# Changing a minibinder against the phosphocarrier protein HPr

The target is HPr from Arthrobacter, a small phosphocarrier protein, and the binder is a helical design of 84 residues.

Target sequence: MYTRKATIAASVGLHARPAAVFVRAVNKTGLPITLAKAGLAPVDGRSLLEVMSADFACGCEVEIAVAAGSHDDSHVRRAIDQLAQLLLTDLTDPA

Starting binder: SPEDDLLEALEYAVEQADPKGIVDAGEFFLRAAIKMGSKRVIRKAIAYLKEYAPKAKLRSVIRDIIKTASGEMRRFAKYHLRRA

Structure prediction before any mutation:
């Protein structure tokens, strides 16, 4: 299963508008993307409330994955890579 | 502005939610708005809670916030409790 780690660059973390930008990008993939801090249960990357409640701070390393299911491997890889790159930005631009 | 960004996030959370999710979002964003000191976002979050949550739930959430809030935000939260 393809997964990727990324460090959150946005100064406020995944809160408010940066969180909304990221979650909109997740929903655009059509995939059940999950986010996890090391050793913690994954949260649903499609839910703004879950993402903000998890409190992903600036500098936090997160693991980006896809929840279980039958998905095209190349689509999953491209989507996860794009989302990881997006986390490296300040998340101010619409996806 | 941080206030506009928080309000945009509240509206998006509401947009993607069912009525129970709207109550959860209202509660989450009310607490966030108290921490920020934003009366505008507080009013909006309370409006969603008034529309979708039982009165007892709204009052309980506001009472919890009053326990930890200070200064103007505590007085503002007490004002809304009286009207809940």
């Amino acid at each position: 299963m393809y997964t990727r780690k990324a460090t959150i660059a946005a100064s406020v973390g995944l809160h408010a508008r940066p969180a909304a930008v990221f979650v909109r990008a997740v929903n655009k993939t059509g995939l059940p993307i999950t986010l996890a801090k090391a050793g913690l249960a994954p949260v649903d990357g499609r839910s703004l409330l879950e993402v903000m409640s998890a409190d992903f701070a600036c500098g936090c390393e997160v693991e980006i994955a896809v929840a279980a299911g039958s998905h095209d491997d190349s689509h999953v890889r491209r989507a996860i890579d794009q989302l990881a790159q997006l986390l490296l930005t300040d998340l101010t631009d619409p996806a | 502005s941080p206030e506009d960004d928080l309000l945009e996030a509240l509206e998006y959370a509401v947009e993607q939610a069912d009525p129970k999710g709207i109550v959860d979002a209202g509660e989450f964003f009310l607490r966030a708005a108290i921490k920020m000191g934003s009366k505008r976002v507080i009013r909006k979050a309370i409006a969603y809670l008034k529309e979708y949550a039982p009165k007892a739930k709204l009052r309980s959430v506001i009472r919890d916030i009053i326990k930890t809030a200070s200064g103007e935000m505590r007085r503002f939260a007490k004002y809304h409790l009286r009207r809940a």

The site on HPr is mostly helical. One stretch supplies His15, Ala16, Arg17, Ala20, Val23, Arg24 and Asn27, and another supplies Arg46, Ser47, Leu48, Leu49, Met52 and Ser53.

On the binder's first helix, Asp5 and Glu8 meet target Arg17, Ala9 rests against target Ala16, Tyr12 lies across target Ala20, Val23, Arg24 and Leu48, and Gln16 hydrogen-bonds to the target backbone. From the second helix, Phe28 and Phe29 settle around target Met52.

Each step modifies the incumbent, the best design so far, and every change is to the binder. All structures and shifts in binding here are computed, not measured.

## Step 1: Leu7Met + Asp18Gly + Ala32Gln + Ala56Ser

Is binding impaired by these changes?

Prediction: Not at all; it's enhanced, and this design becomes the incumbent.

Ala32, on the binder's second helix, has no steady partner, whereas the longer, polar glutamine just reaches target His15. The other changed positions stay clear of HPr, and binder Glu8 loses its packing against target Arg17. These contacts don't readily explain the gain, and all four changes carry forward with the credit undivided.

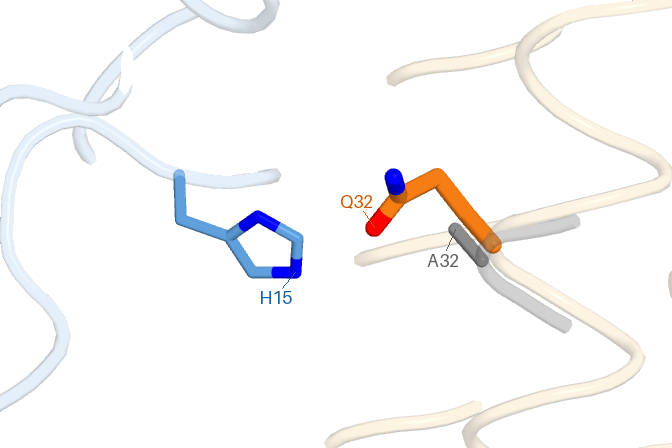
Ala32Gln beside target His15, with the old side chain in gray, the new one in orange and the target in blue. These views use one predicted model apiece and draw its polar contacts as dashes; some don't hold up in repeat predictions, and the text doesn't count them.

## Step 2: Asp5Gln + Asp24Met + Ala25Gln + Phe29Leu

Weaker or stronger: the binder with this set?

Prediction: Much weaker.

In the incumbent, Asp5 forms a salt bridge with target Arg17, Phe29 leans on target Met52, and positions 24 and 25 graze target Leu49. The variant cannot be placed reliably, so its contacts are unknown. Neutral glutamine cannot keep a salt bridge, and leucine may cover the methionine less well.

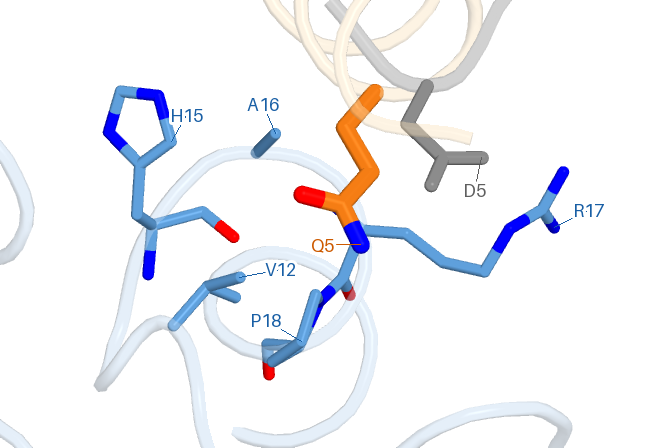
Asp5Gln near target His15, Ala16 and Arg17, with the variant overlaid on the incumbent's pose.

## Step 3: Tyr12Gln + Ala13Val + Asp24Gly + Phe28Arg

Does this combination raise, lower or preserve binding to HPr?

Prediction: It lowers it sharply.

Two binder rings go at once: Tyr12 from the patch around target Val23, and Phe28 from target Leu49, Met52 and Ser53. No dependable complex emerges, but polar replacements plausibly suit these largely nonpolar surfaces poorly. Glycine may also loosen the binder's second helix.

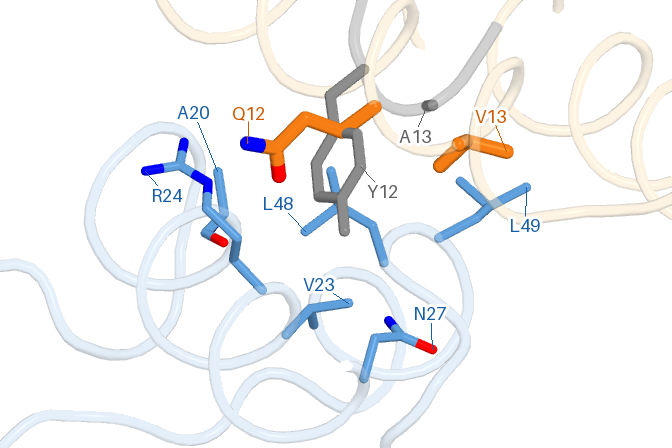
Tyr12Gln + Ala13Val with target Ala20, Val23, Arg24, Asn27, Leu48 and Leu49.

## Step 4: Leu6Phe + Ala9Glu + Asp24Asn + Phe28Gln

Is binding better after these changes, or not?

Prediction: It's not. It's far worse.

The binder's small Ala9 fits against target Ala16, where glutamate would bring both bulk and charge. Glutamine at binder position 28 meanwhile withdraws a ring from target Leu49 and Met52. Either could hurt, though the new binding geometry is uncertain.

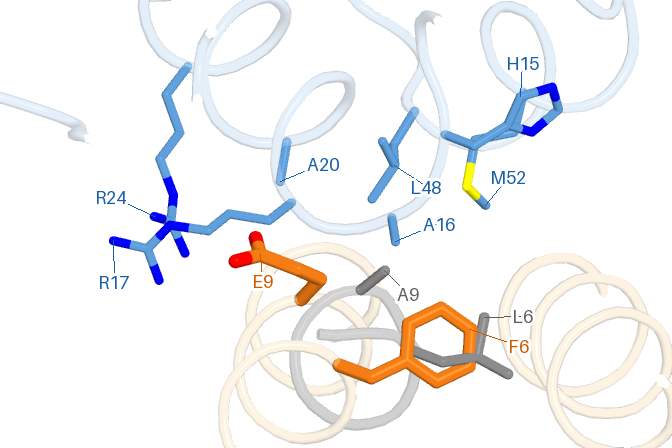
Ala9Glu + Leu6Phe with target residues including His15, Ala16 and Arg17.

## Step 5: Ala9Glu + Tyr12Arg + Asp24Ser + Phe28Ser

Would this variant bind HPr any differently from the incumbent?

Prediction: Yes, far more weakly.

The incumbent's Ala9, Tyr12 and Phe28 together span both stretches of the site, and all become charged or polar. There is no trustworthy pose to inspect. Lost nonpolar packing is a likely cause, and the new arginine could also be repelled by target Arg24.

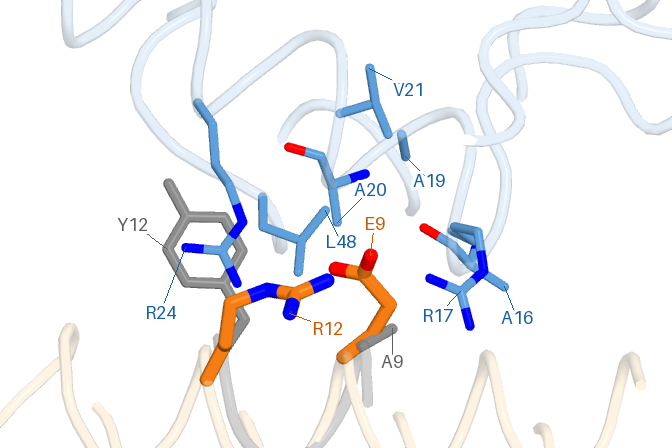
Tyr12Arg + Ala9Glu superimposed on the incumbent's pose, near target Ala16, Arg17, Ala20, Arg24 and Leu48.

## Step 6: Asp5Ala + Leu6Phe + Phe28Ile + Phe29Tyr

Does this set impair binding?

Prediction: Yes, severely.

Alanine removes a binder charge that pairs with target Arg17. Next to target Met52, one binder phenylalanine becomes a branched isoleucine and the other gains a hydroxyl. Shape may matter here as well as hydrophobicity, but the placement is unresolved and the lost salt bridge could equally be responsible.

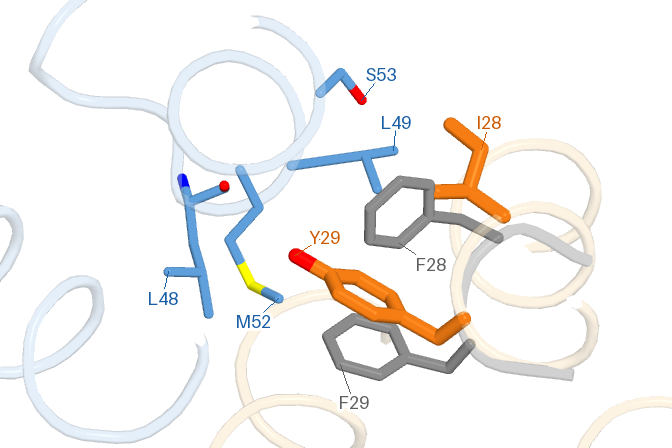
Phe28Ile + Phe29Tyr laid over the incumbent's pose, beside target Leu48, Leu49, Met52 and Ser53.

## Step 7: Leu6Phe + Tyr12Glu + Phe29His + Gln32Val

Is the binder weaker or stronger with these changes?

Prediction: Weaker, by a wide margin.

Binder Leu6 and Gln32 only skim the area around target His15, so the likelier causes are Tyr12Glu and Phe29His. These offer a charge to the patch around target Val23 and a more polar ring to target Met52. Without a reliable complex, that remains an inference.

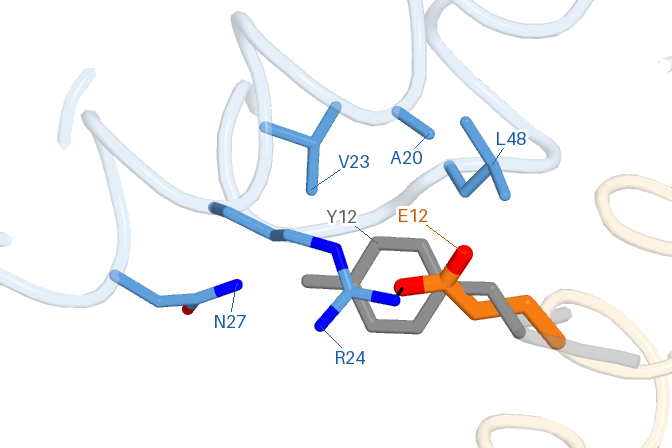
Tyr12Glu among target Ala20, Val23, Arg24, Asn27 and Leu48.

## Step 8: Asp5Glu + Leu6Val + Tyr12Met + Phe29Arg

Is binding raised, lowered or preserved by this group?

Prediction: Greatly lowered.

Binder position 5 keeps the negative charge that suits target Arg17, yet the variant finds no convincing pose. Flexible methionine may be a poor substitute for the flat face of binder Tyr12, and arginine puts a charge where binder Phe29 meets the nonpolar target Met52.

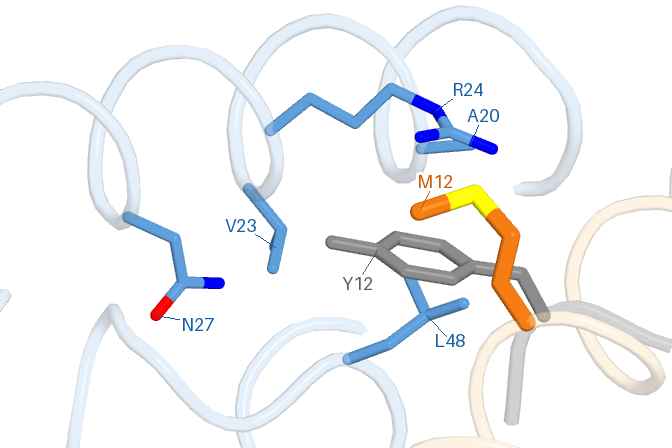
Tyr12Met with target Ala20, Val23, Arg24, Asn27 and Leu48.

## Step 9: Asp5Ser + Ala13Val + Ala25Ile + Phe28Trp

Does binding improve with this set, or not?

Prediction: No, it gets much worse.

Binder Ala13 and Ala25 lightly touch target Leu48 and Leu49, respectively. Enlarging both, along with the ring at binder position 28, may crowd the interface, while serine gives up the salt bridge to target Arg17. The new arrangement is too uncertain to separate these explanations.

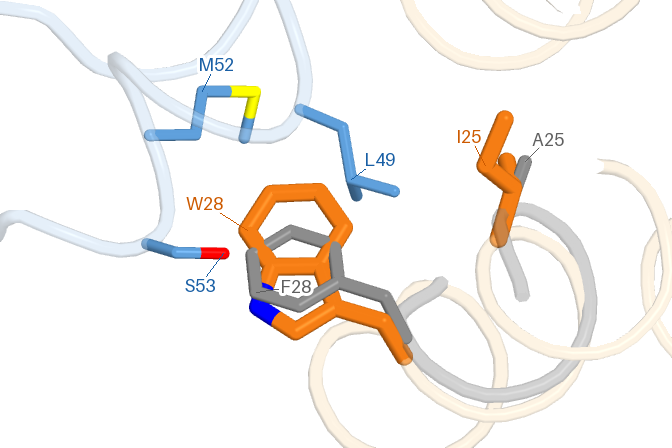
Phe28Trp + Ala25Ile placed on the incumbent's pose, near target Leu49, Met52 and Ser53.

## Step 10: Leu6Tyr + Asp24Asn + Ala25Glu + Gln32Arg

Would these changes make the binder hold HPr any differently?

Prediction: Yes, much more weakly.

Several contacts actually grow. Binder Tyr6 rests on target Ala16, which leucine only brushes, and binder Arg32 presses against target His15 and forms a salt bridge with target Asp55. Binder Ala13 and Ile22 now lie against target Leu49.

However, binder Phe28 leaves that leucine for target His15, Asn24 has no steady partner, and Glu25 brings a charge to the edge of target Leu49 and Ser53. Those costs may outweigh the additions: new contacts alone don't guarantee better predicted binding.

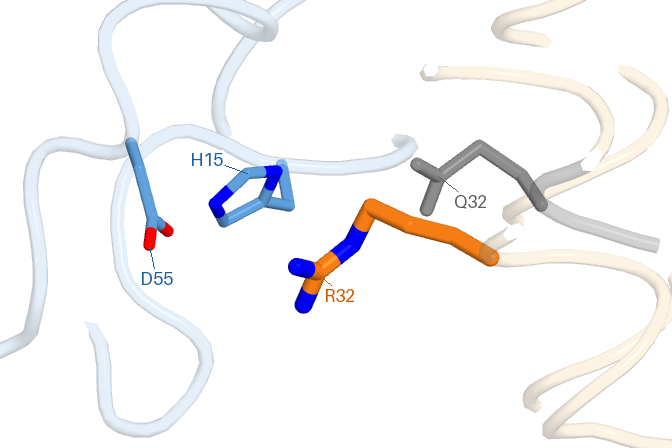
Gln32Arg with target His15 and Asp55.

## Step 11: Leu6Asp + Gln16Asn + Gly26Ala + Ile65Leu

Is binding impaired in this variant?

Prediction: Yes, heavily.

Binder Gln16 hydrogen-bonds to the backbone of target Arg46 and Leu48. Asparagine has the same amide on a shorter arm and may fall short. Aspartate also adds charge near target Ala16, while binder positions 26 and 65, with no steady target contact, could affect the fold. No reliable pose settles the matter.

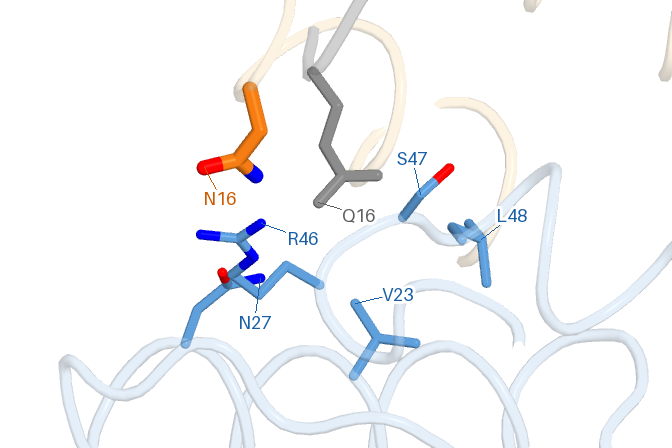
Gln16Asn near target Val23, Asn27, Arg46, Ser47 and Leu48.

## Step 12: Asp5Gly + Ala9Met + Phe29Tyr + Gln32Ser

Weaker or stronger: the design carrying these four?

Prediction: Far weaker.

Glycine removes the pairing of binder Asp5 with target Arg17 and tends to destabilize helices. Methionine needs much more room than binder Ala9 occupies against target Ala16, and tyrosine adds polarity near target Met52. All are possible causes, since the variant's position on HPr is unclear.

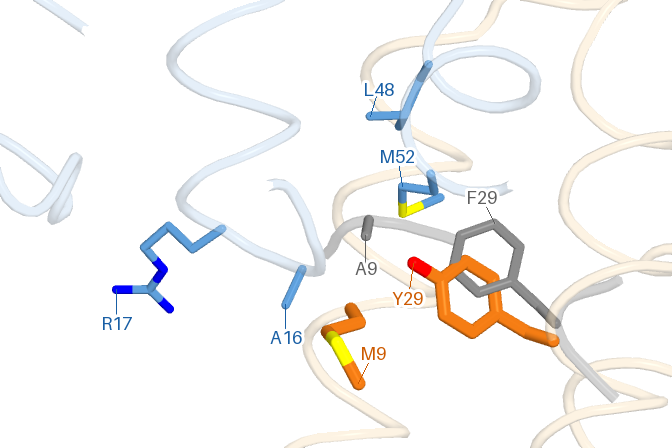
Ala9Met + Phe29Tyr with target Ala16, Arg17, Leu48 and Met52.

## Step 13: Asp5Trp + Ala9Lys + Tyr12Gln + Phe28His

Do these changes raise, lower or preserve binding?

Prediction: They lower it steeply.

The binder loses an acid and gains a lysine near target Arg17, which could turn attraction into repulsion. Its Tyr12 and Phe28, which cover target Leu48 and Leu49, also give way to more polar residues. The modelled complex is too doubtful to supply new contacts.

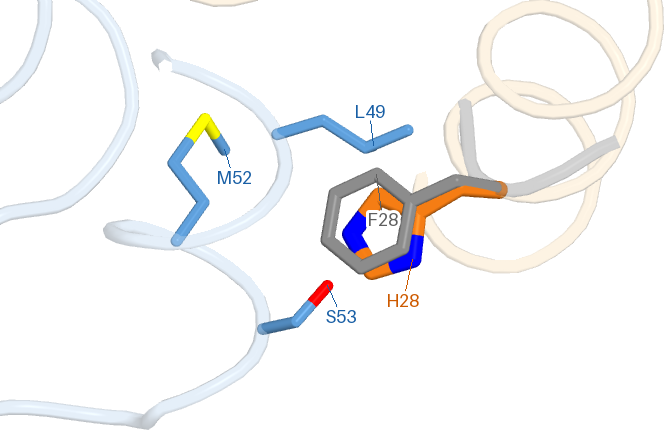
Phe28His overlaid on the incumbent's pose, beside target Leu49, Met52 and Ser53.

## Step 14: Leu6His + Ala9Tyr + Ala13Met + Phe29Ser

Is binding better with this combination, or not?

Prediction: Not better. It's much worse.

The binder alanines facing target Ala16 and Leu48 become bulky, while the ring against target Met52 shrinks to serine. That could overfill one part of the interface and hollow out another, although no well-defined pose confirms it.

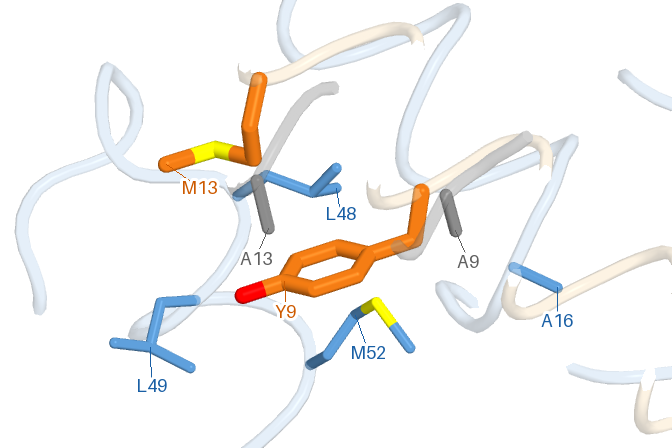
Ala9Tyr + Ala13Met with target Ala16, Leu48, Leu49 and Met52.

## Step 15: Ala9Val + Gln16Met + Ala25Leu + Phe28Tyr

Would this design bind any differently from the incumbent?

Prediction: Yes, a great deal more weakly.

Methionine lacks the amide through which binder Gln16 engages the target backbone. The other changes add bulk opposite target Ala16 and Leu49. The docking is uncertain, but extra nonpolar surface seems a poor trade for hydrogen bonds and a close fit.

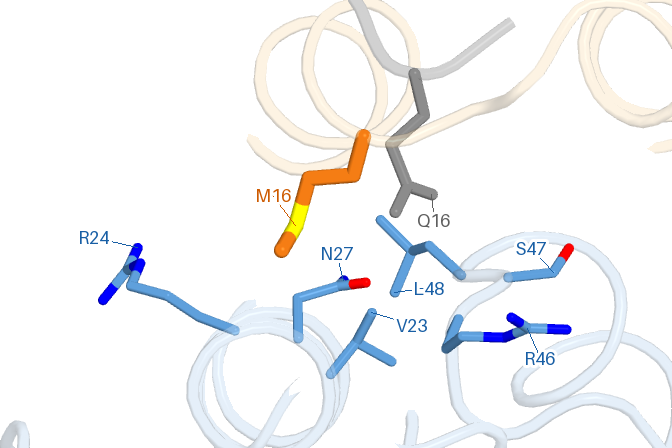
Gln16Met near target residues including Asn27, Arg46, Ser47 and Leu48.

## Step 16: Ile22Val + Ile42Ala + Lys44Ser + Ser70Lys

Do these changes impair binding?

Prediction: Not at all; they enhance it, and all four carry forward into the new incumbent.

Binder position 22 sits in the second helix, 42 and 44 in the third, and 70 in a loop. None makes steady contact with HPr before or after, so contacts don't explain the gain. An indirect effect through the binder's fold is possible.

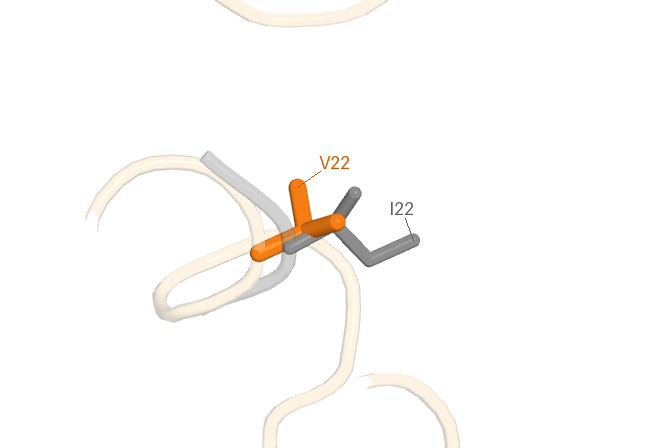
Ile22Val, with no target residue close enough to be drawn.

## Step 17: Glu8Ala + Tyr12Met + Gln16Tyr + Gln32Met

Does the binder come out weaker or stronger with this set?

Prediction: Much weaker.

The pose shifts. Binder Met12 still meets target Ala20 and Arg24, but lacks the tyrosine's packing against target Val23 and Leu48 and its hydrogen bond to target Asn27. Binder Ala8 gives up the salt bridge to target Arg17, and binder Tyr16 loses the backbone hydrogen bonds.

On the second helix, Met32 grazes target Met52 in place of His15, and Phe28 slips off target Ser53. The lost polar contacts may be what helps hold the binder in register.

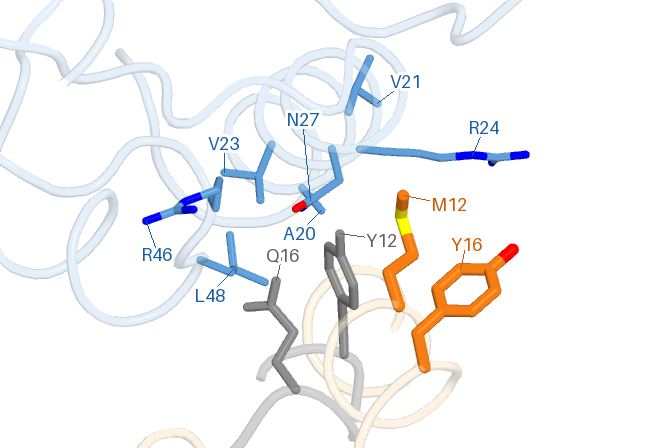
Tyr12Met + Gln16Tyr with target residues including Ala20, Val23, Arg24, Asn27, Arg46 and Leu48.

## Step 18: Tyr12Glu + Gln16Asn + Ala25Leu + Phe28Leu

Does this group raise, lower or preserve binding to HPr?

Prediction: It lowers it drastically.

The binder trades its ring over target Val23 for an acid and shortens the amide that reaches the target backbone. Its new leucines are hydrophobic, but may not reproduce the fit of alanine and phenylalanine around target Leu49. Where this variant would sit is unresolved.

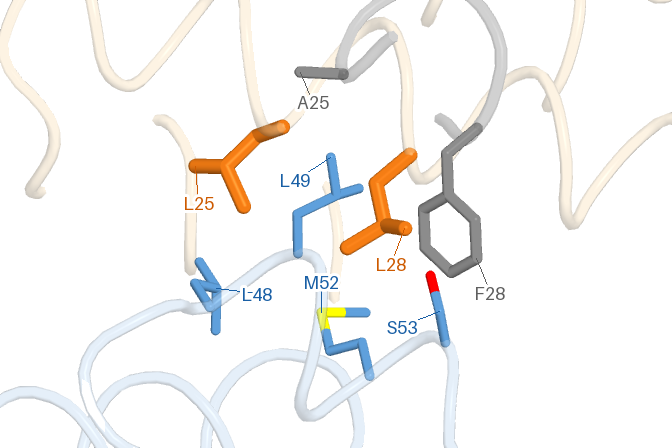
Phe28Leu + Ala25Leu beside target Leu48, Leu49, Met52 and Ser53.

## The resulting design

The best design by predicted binding comes from step 16. It combines Leu7Met + Asp18Gly + Ala32Gln + Ala56Ser with Ile22Val + Ile42Ala + Lys44Ser + Ser70Lys. Its interface is confidently modelled and retains all the main contact residues of the starting binder.

Final binder: SPEDDLMEALEYAVEQAGPKGVVDAGEFFLRQAIKMGSKRVARSAIAYLKEYAPKSKLRSVIRDIIKTAKGEMRRFAKYHLRRA

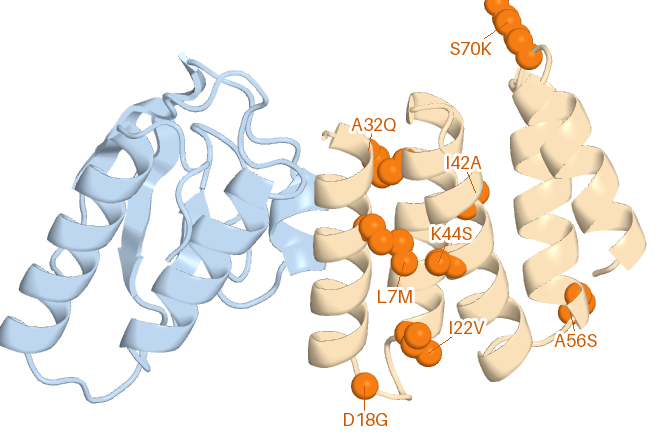
The whole final complex, with HPr in pale blue, the binder in pale orange and side chains that differ from the start as orange spheres.

## What HPr wants from a binder

On the binder's first helix, the predictions favor acidic Asp5 and Glu8 beside target Arg17, and a small Ala9 against target Ala16. They favor Tyr12, which offers a ring to target Ala20, Val23, Arg24 and Leu48 and a hydrogen bond to target Asn27, along with Gln16, whose amide reaches the backbone of target Arg46 and Leu48. On the second helix, they favor nonpolar rings: Phe28 over target Leu49, Met52 and Ser53, and Phe29 against that same methionine.

Because the changes come in groups, none of these preferences is isolated, and some rejected changes might be harmless alone. Both predicted gains come from changing positions that start without steady target contact. The predictions therefore favor keeping the contact face intact and varying its surroundings, while avoiding combinations that replace its rings, remove its acids, alter Gln16, or add bulk or charge at binder positions 9, 13 and 25.